# Editing a minibinder against a Streptomyces HNH nuclease domain protein

An arginine on a histidine-rich loop marks one side of this binding site, and a helix bearing tyrosine, leucines and asparagines forms the other. The target was an HNH nuclease domain-containing protein from Streptomyces, and the binder was a 63-residue miniprotein. All structures and effects described here were computed, and none was confirmed by experiment.

Target sequence: MARKVKELEGDQCQICGTALRYLNRPYSEAAHIRGLGRPHHGPDELQNLLCLCANCHVLFDGLEIYVAPDGLVRGTRGSREPRPLRRDPRHPMDEAHLGYHRNLCNLNARKPAAD

Starting binder: SAFLAALEKHKNSEVGQDVYEILSGPVDNKELIREFLRSMRADAESQGKDTSFFDDLFKALDQ

Backbone model:
């Protein structure tokens, strides 16, 4: 599934639009929206994947950014410039997974910042 | 708090461990916690797991 989401999105970050190259090849990372395994038990399926650059992948997994119901990517703890999620029409995505991740972001927005 | 105590009481079960890991933090949004509890109960039911302890968690959350 990881290779397929990267091929569908052309190795272009769905959040910031960056198209990285590494060793003269396209570079991107497959990010699970709802985490696999405990405690979240997200499925290993294309509907639960994003194609991201390394920076956005770290921020997304860290619950610092999320996809809002209106399709805009927003910051969890403060304003970031909202931007539309980039998405190839052939990329199936499940709003339930995006909502799950967004709820985790909202749950953690009330916590004190980590040291 | 009553909710944290209920989480601790059930944390040694398979599903209870997951609930504890997600919800044991200092969170004041009860409706968001209810959404997670409903979602996690539904997932556990779909897998045929024991979910009876969720009633205890919902009651504790309302205290």
């Amino acid at each position: 599934m990881a290779r397929k989401v990267k091929e569908l999105e052309g190795d272009q970050c769905q959040i910031c639009g960056t198209a990285l190259r590494y060793l003269n090849r396209p570079y991107s990372e497959a990010a699970h929206i709802r985490g696999l395994g405990r405690p979240h038990h997200g499925p290993d399926e294309l509907q639960n994947l994003l194609c991201l650059c390394a920076n956005c992948h770290v921020l997304f997994d860290g619950l610092e950014i999320y996809v809002a119901p209106d399709g805009l990517v927003r910051g969890t703890r403060g304003s970031r410039e909202p931007r539309p999620l980039r998405r190839d029409p052939r990329h199936p995505m499940d709003e339930a997974h995006l909502g799950y991740h967004r709820n985790l972001c909202n749950l953690n927005a009330r916590k004190p910042a980590a040291d | 708090s009553a909710f944290l105590a209920a989480l601790e009481k059930h944390k040694n079960s398979e599903v209870g461990q997951d609930v504890y890991e997600i919800l044991s933090g200092p969170v004041d949004n009860k409706e968001l916690i209810r959404e997670f509890l409903r979602s996690m109960r539904a997932d556990a039911e779909s897998q045929g797991k024991d979910t009876s302890f969720f009633d205890d968690l919902f009651k504790a959350l309302d205290q």

In the starting model, the binder's second helix lay along the target loop containing Arg38, Pro39, His40 and His41. Its third helix faced the target helix running from Tyr100 to Leu107 and also formed a salt bridge to target Arg34. Each round edited the current lead, meaning the best design up to that point, and was compared with it.

## Round 1: Asp28→Phe

Binder Asp28, in the loop between the second and third helices, only grazed target Arg110. Introducing Asp28→Phe decreased the predicted affinity. The variant could not be placed on the target with confidence, so there were no reliable contacts to explain the loss. The starting design remained the current lead.

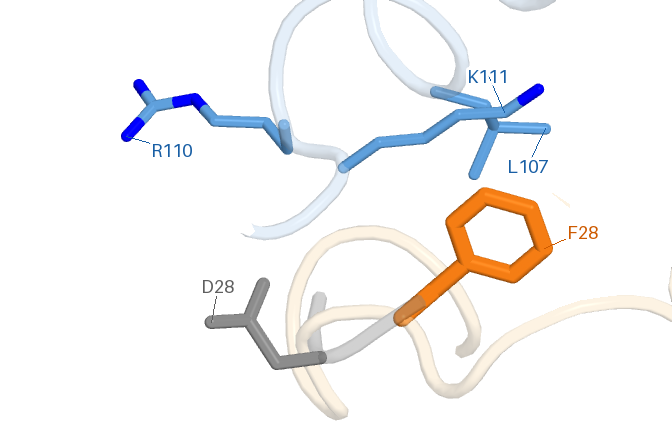
Binder Asp28→Phe near target Leu107, Arg110 and Lys111, with the old side chain gray, the new one orange and target residues blue. These views use one predicted model apiece and draw its polar contacts as dashes; the text counts only contacts that most of the models share.

## Round 2: Ile22→Val and Leu32→Ala

Binder Ile22, in the second helix, rested on target Pro39 and His40, while Leu32, in the third, met target Asn103, Asn106 and Leu107. Carrying Ile22→Val and Leu32→Ala, the binder improved in predicted binding and became the current lead.

Val22 kept only Pro39. Ala32 stayed against Asn106 and Leu107, and its backbone formed a hydrogen bond to Asn103. Binder Asn29 gained a hydrogen bond to the backbone of target Asn106, while binder Phe36 lost Asn103. Smaller side chains may have let the binder settle closer, but neither edit could be credited alone.

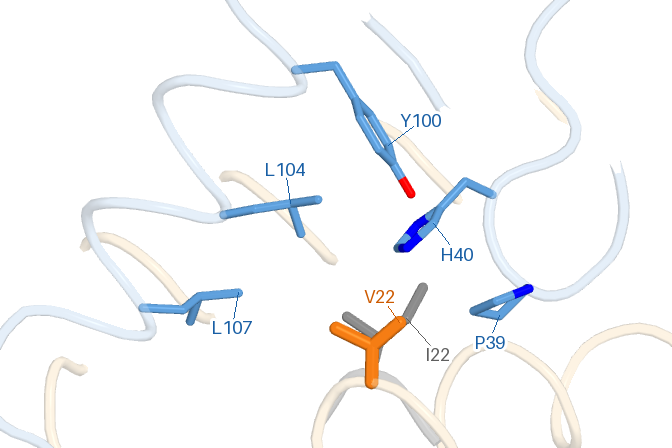
Binder Ile22→Val with target Pro39, His40, Tyr100, Leu104 and Leu107.

## Round 3: Ile33→Val

Binder Ile33, in the third helix, made only glancing contact with target Leu107. Ile33→Val had essentially no effect on predicted binding. Valine brushed Leu107 just as lightly, suggesting that the missing methyl group had contributed little. The edit was not kept.

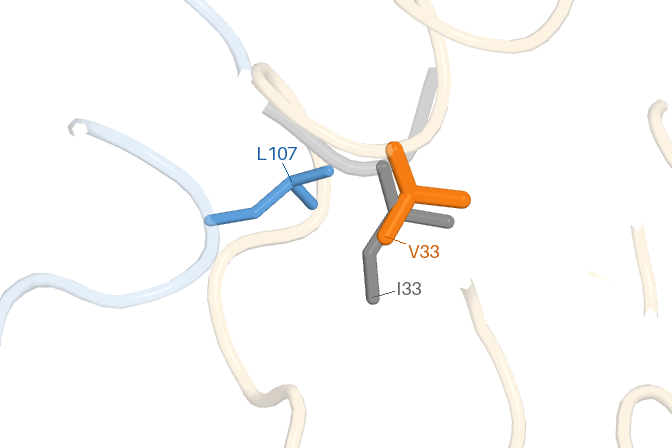
Binder Ile33→Val beside target Leu107.

## Round 4: Val22→Ser and Glu35→Gln

Binder Val22 sat against target Pro39, and Glu35, in the third helix, against target Asn103. Introducing Val22→Ser and Glu35→Gln sharply decreased the predicted affinity, and both were discarded. No dependable bound arrangement emerged. Serine offers little nonpolar surface to a proline ring, which could account for the loss, although removing the charge at position 35 may also have mattered.

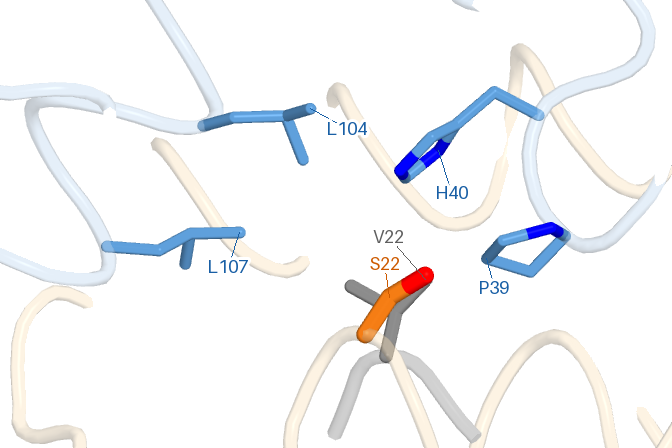
Binder Val22→Ser with target Pro39, His40, Leu104 and Leu107.

## Round 5: Ala32→Leu and Thr51→Val

Binder Ala32 touched target Asn106 and Leu107 and hydrogen-bonded to Asn103 through its backbone. Thr51, in a binder loop, had no consistent contact with the target. With Ala32→Leu and Thr51→Val, the binder was predicted to bind less well than the current lead, which stayed in place.

Leu32 recovered its original contacts and binder Phe36 regained Asn103, but the hydrogen bonds from positions 29 and 32 disappeared, as did the contact of binder Glu35 with Asn103. Val51 remained clear of the target. This partial reversal of round 2 suggested that leucine's bulk obstructed a closer fit, though an effect of Val51 on the fold could not be excluded.

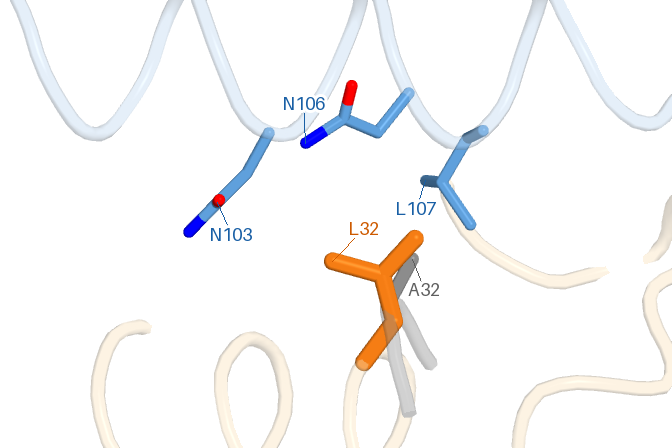
Binder Ala32→Leu facing target Asn103, Asn106 and Leu107.

## Round 6: Asp18→Gln and Glu21→Met

Binder Asp18 and Glu21, in the second helix, each formed a salt bridge with target Arg38 and leaned on Pro39. Asp18 also hydrogen-bonded to target His41. Together, Asp18→Gln and Glu21→Met weakened predicted binding and were dropped. The modelled placement became uncertain. Neutral side chains cannot balance an arginine's charge, so lost salt bridges were a likely cause, but the share of each edit was unknown.

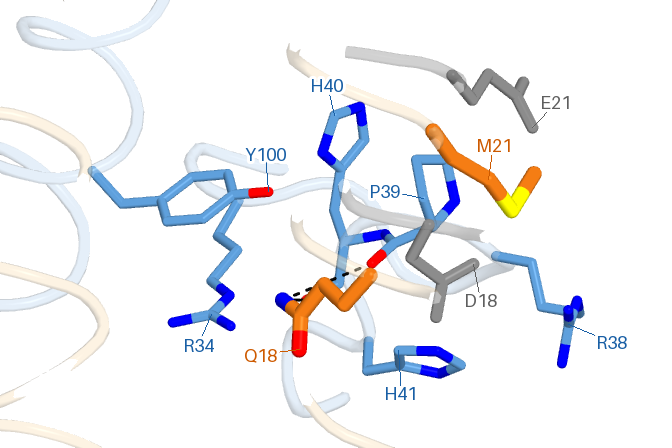
Binder Asp18→Gln and Glu21→Met with target Arg34, Arg38, Pro39, His40, His41 and Tyr100.

## Round 7: Glu21→Asp

Binder Glu21 paired with target Arg38 and touched Pro39. Introducing Glu21→Asp left the predicted affinity about the same. The shorter acid kept both interactions, probably because the long, flexible arginine could reach a carboxylate at either distance. The current lead retained Glu21.

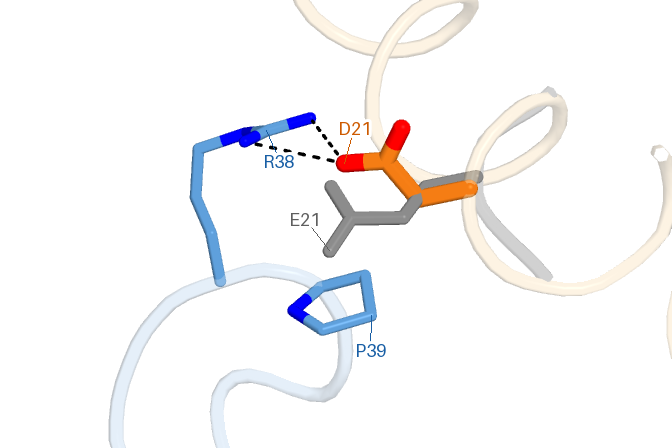
Binder Glu21→Asp next to target Arg38 and Pro39.

## Round 8: Asp28→Ser

In the current lead, binder loop residue Asp28 had no persistent target contact. Carrying Asp28→Ser, the binder was greatly improved in predicted binding and took over as the current lead.

The backbones of Ser28 and its neighbour Asn29 both formed hydrogen bonds with the backbone of target Leu107, and Asn29 also nestled against that leucine. Since the new bonds involved the main chain, serine probably helped by letting the loop lie against the end of the target helix, where backbone groups are free to take partners.

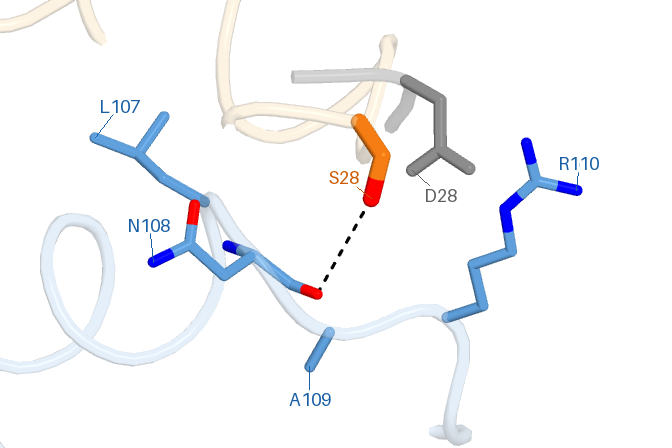
Binder Asp28→Ser near target Leu107, Asn108, Ala109 and Arg110.

## Round 9: Pro26→Ala

Binder Pro26, in the same loop, lay against target Asn108. Pro26→Ala severely weakened predicted binding and was not retained.

Ala26 merely skimmed target Leu107. Binder Phe36 picked up a contact with Leu107, but Val27 lost its own, and the hydrogen bonds from Ser28 to target Leu107 and from Asn29 to target Asn106 were gone. Proline restricts backbone rotation, so it had probably held the loop in shape for these interactions.

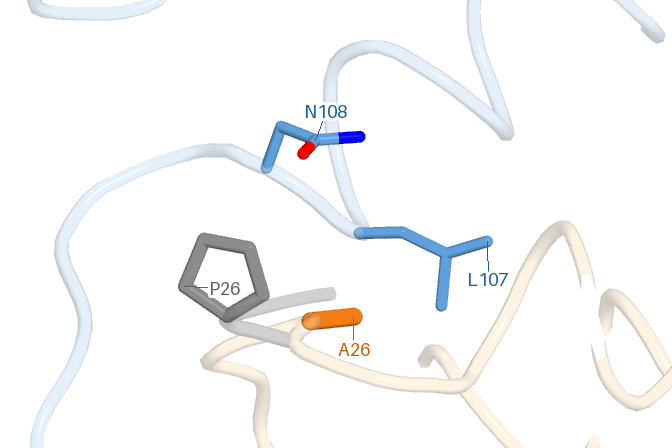
Binder Pro26→Ala beside target Leu107 and Asn108.

## Round 10: Phe36→Leu

Binder Phe36, in the third helix, contacted target Tyr100 and Leu104. Introducing Phe36→Leu increased the predicted affinity, making this variant the current lead.

Leu36 kept those partners and also reached target Asn103 and Leu107. Binder Ala32 exchanged its hydrogen bond to Asn103 for a packing contact. The branched aliphatic side chain seemed to fit between turns of the target helix better than a flat, rigid ring.

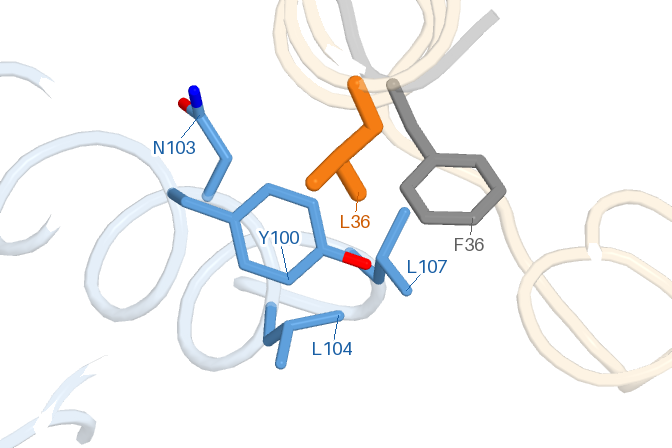
Binder Phe36→Leu among target Tyr100, Asn103, Leu104 and Leu107.

## Round 11: Val22→Glu

Binder Val22 still rested on target Pro39. With Val22→Glu, predicted binding was badly impaired relative to the current lead, and valine stayed. The model found no convincing docked position. A carboxylate is costly to bury beside a nonpolar ring, and together with round 4 the result suggested that this position needed a hydrophobic side chain.

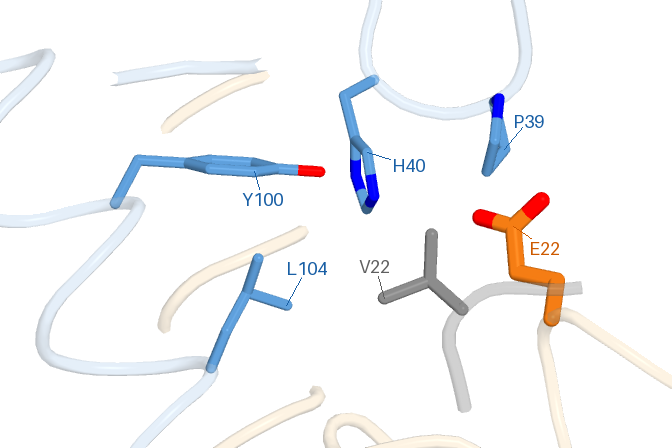
Binder Val22→Glu, laid onto the earlier design's pose, with target Pro39, His40, Tyr100 and Leu104.

## Round 12: Gln17→Leu and Leu23→Tyr

In the binder's second helix, Gln17 lay along target Arg38 and Leu23 touched target Leu107. The combination of Gln17→Leu and Leu23→Tyr greatly weakened predicted binding and was set aside.

Both new residues kept the same partners, but binder Val27, Ala32 and Ser39 lost contact with target Leu107, Asn103 and Tyr100, respectively. All these losses lay along the target helix, hinting that the larger tyrosine wedged the surfaces apart, although it was never tested without Leu17.

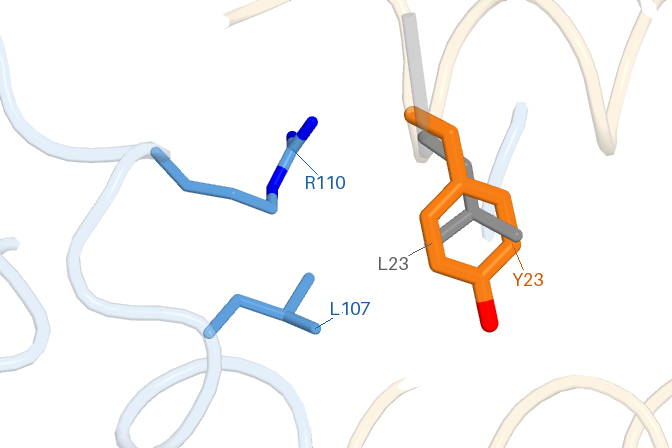
Binder Leu23→Tyr near target Leu107 and Arg110.

## Round 13: Asn29→Ser

Binder loop residue Asn29 hydrogen-bonded to the backbones of target Asn106 and Leu107 and sat snugly against Leu107. Introducing Asn29→Ser decreased the predicted affinity, so asparagine was kept.

Ser29 made only faint contact with either residue, and binder Ala32 lost target Asn103. Serine was probably too short to replace the amide that reached the Asn106 backbone, leaving the loop less firmly seated.

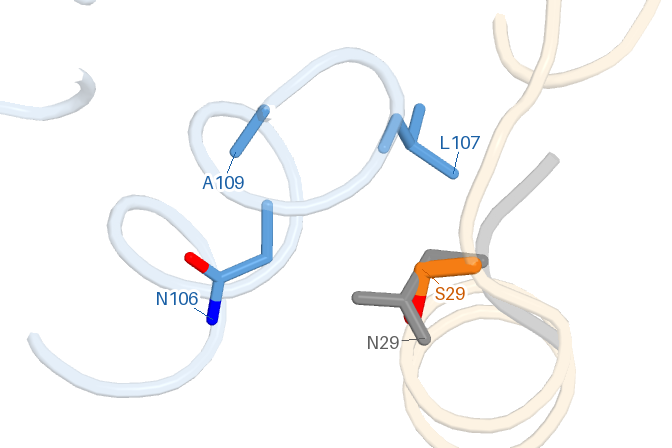
Binder Asn29→Ser with target Asn106, Leu107 and Ala109.

## Round 14: Ser28→Tyr

Binder Ser28 shared a main-chain hydrogen bond with target Leu107. Carrying Ser28→Tyr, the binder was roughly unchanged in predicted binding, and the current lead kept serine.

Tyr28 lay against target Arg110 and Lys111, and binder Ile33 gained contact with Leu107, while positions 27, 28 and 29 lost their interactions with that leucine. The new packing apparently offset the losses. Ring size alone therefore could not explain the phenylalanine result in round 1, which came from a different background.

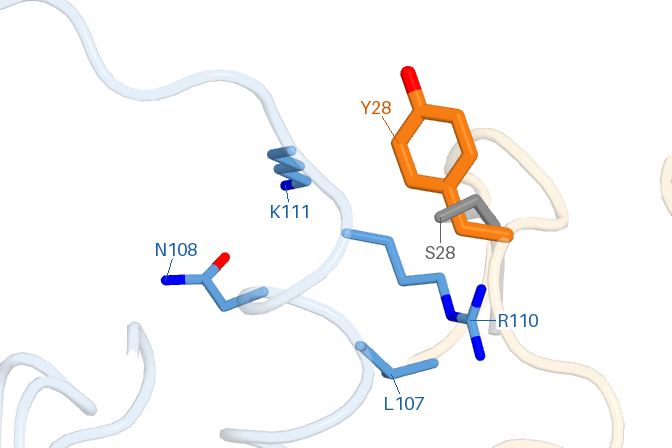
Binder Ser28→Tyr with target Leu107, Asn108, Arg110 and Lys111.

## Round 15: Glu21→Asp

Binder Glu21, still engaged with target Arg38 and Pro39, was edited again, now alongside Ser28 and Leu36. Glu21→Asp had no appreciable effect on predicted binding and was not adopted. The salt bridge and proline contact both survived, again suggesting that the length of the acid mattered little.

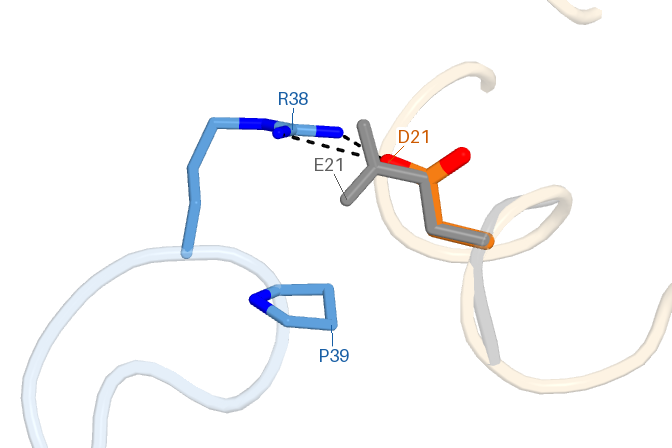
Binder Glu21→Asp facing target Arg38 and Pro39.

## Round 16: Gln17→Arg

Binder Gln17 ran alongside target Arg38. Introducing Gln17→Arg left the predicted affinity nearly unchanged, and the current lead stood. Arg17 preserved the contact while bringing two positive charges close together. The nearby binder acids Asp18 and Glu21 may have softened the repulsion.

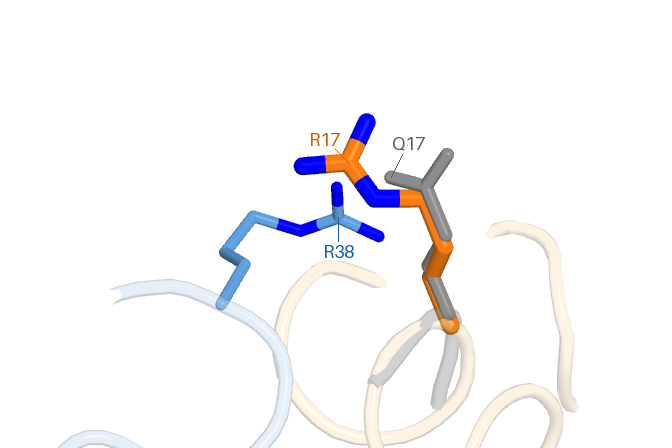
Binder Gln17→Arg beside target Arg38.

## The resulting design

The best design was the lead from round 10, carrying Ile22→Val, Asp28→Ser, Leu32→Ala and Phe36→Leu. It was predicted to bind far better than the starting design, with a confidently modelled interface.

Final binder: SAFLAALEKHKNSEVGQDVYEVLSGPVSNKEAIRELLRSMRADAESQGKDTSFFDDLFKALDQ

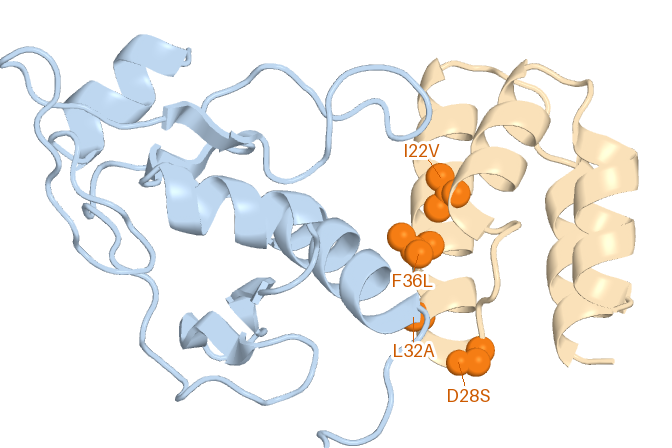
The whole final complex, with the target pale blue, the binder pale orange and the side chains that differ from the start as orange spheres.

## What the predictions favored for this target

At the target's Arg38 loop, the predictions favored acids at binder positions 18 and 21, with either glutamate or aspartate at 21, and a compact hydrophobic residue at 22 against target Pro39. Position 17 accepted glutamine or arginine. Binder Asp43 paired with target Arg34 in both the starting and final models but was never varied.

Along the target helix, they favored leucine over phenylalanine at binder position 36. Alanine at 32 and leucine at 23 also appeared preferable, although that evidence came from paired edits. Around target Leu107, they favored a binder loop with Pro26 to set its shape and Asn29 to bond to the target backbone, with serine at 28 and tyrosine a comparable alternative.

The changes to avoid, by these predictions, were polar or charged residues at binder position 22, neutralizing both acids facing target Arg38, replacing Pro26 or shortening Asn29, and probably adding bulk at 23 or 32, where the binder needed to sit close to the target helix.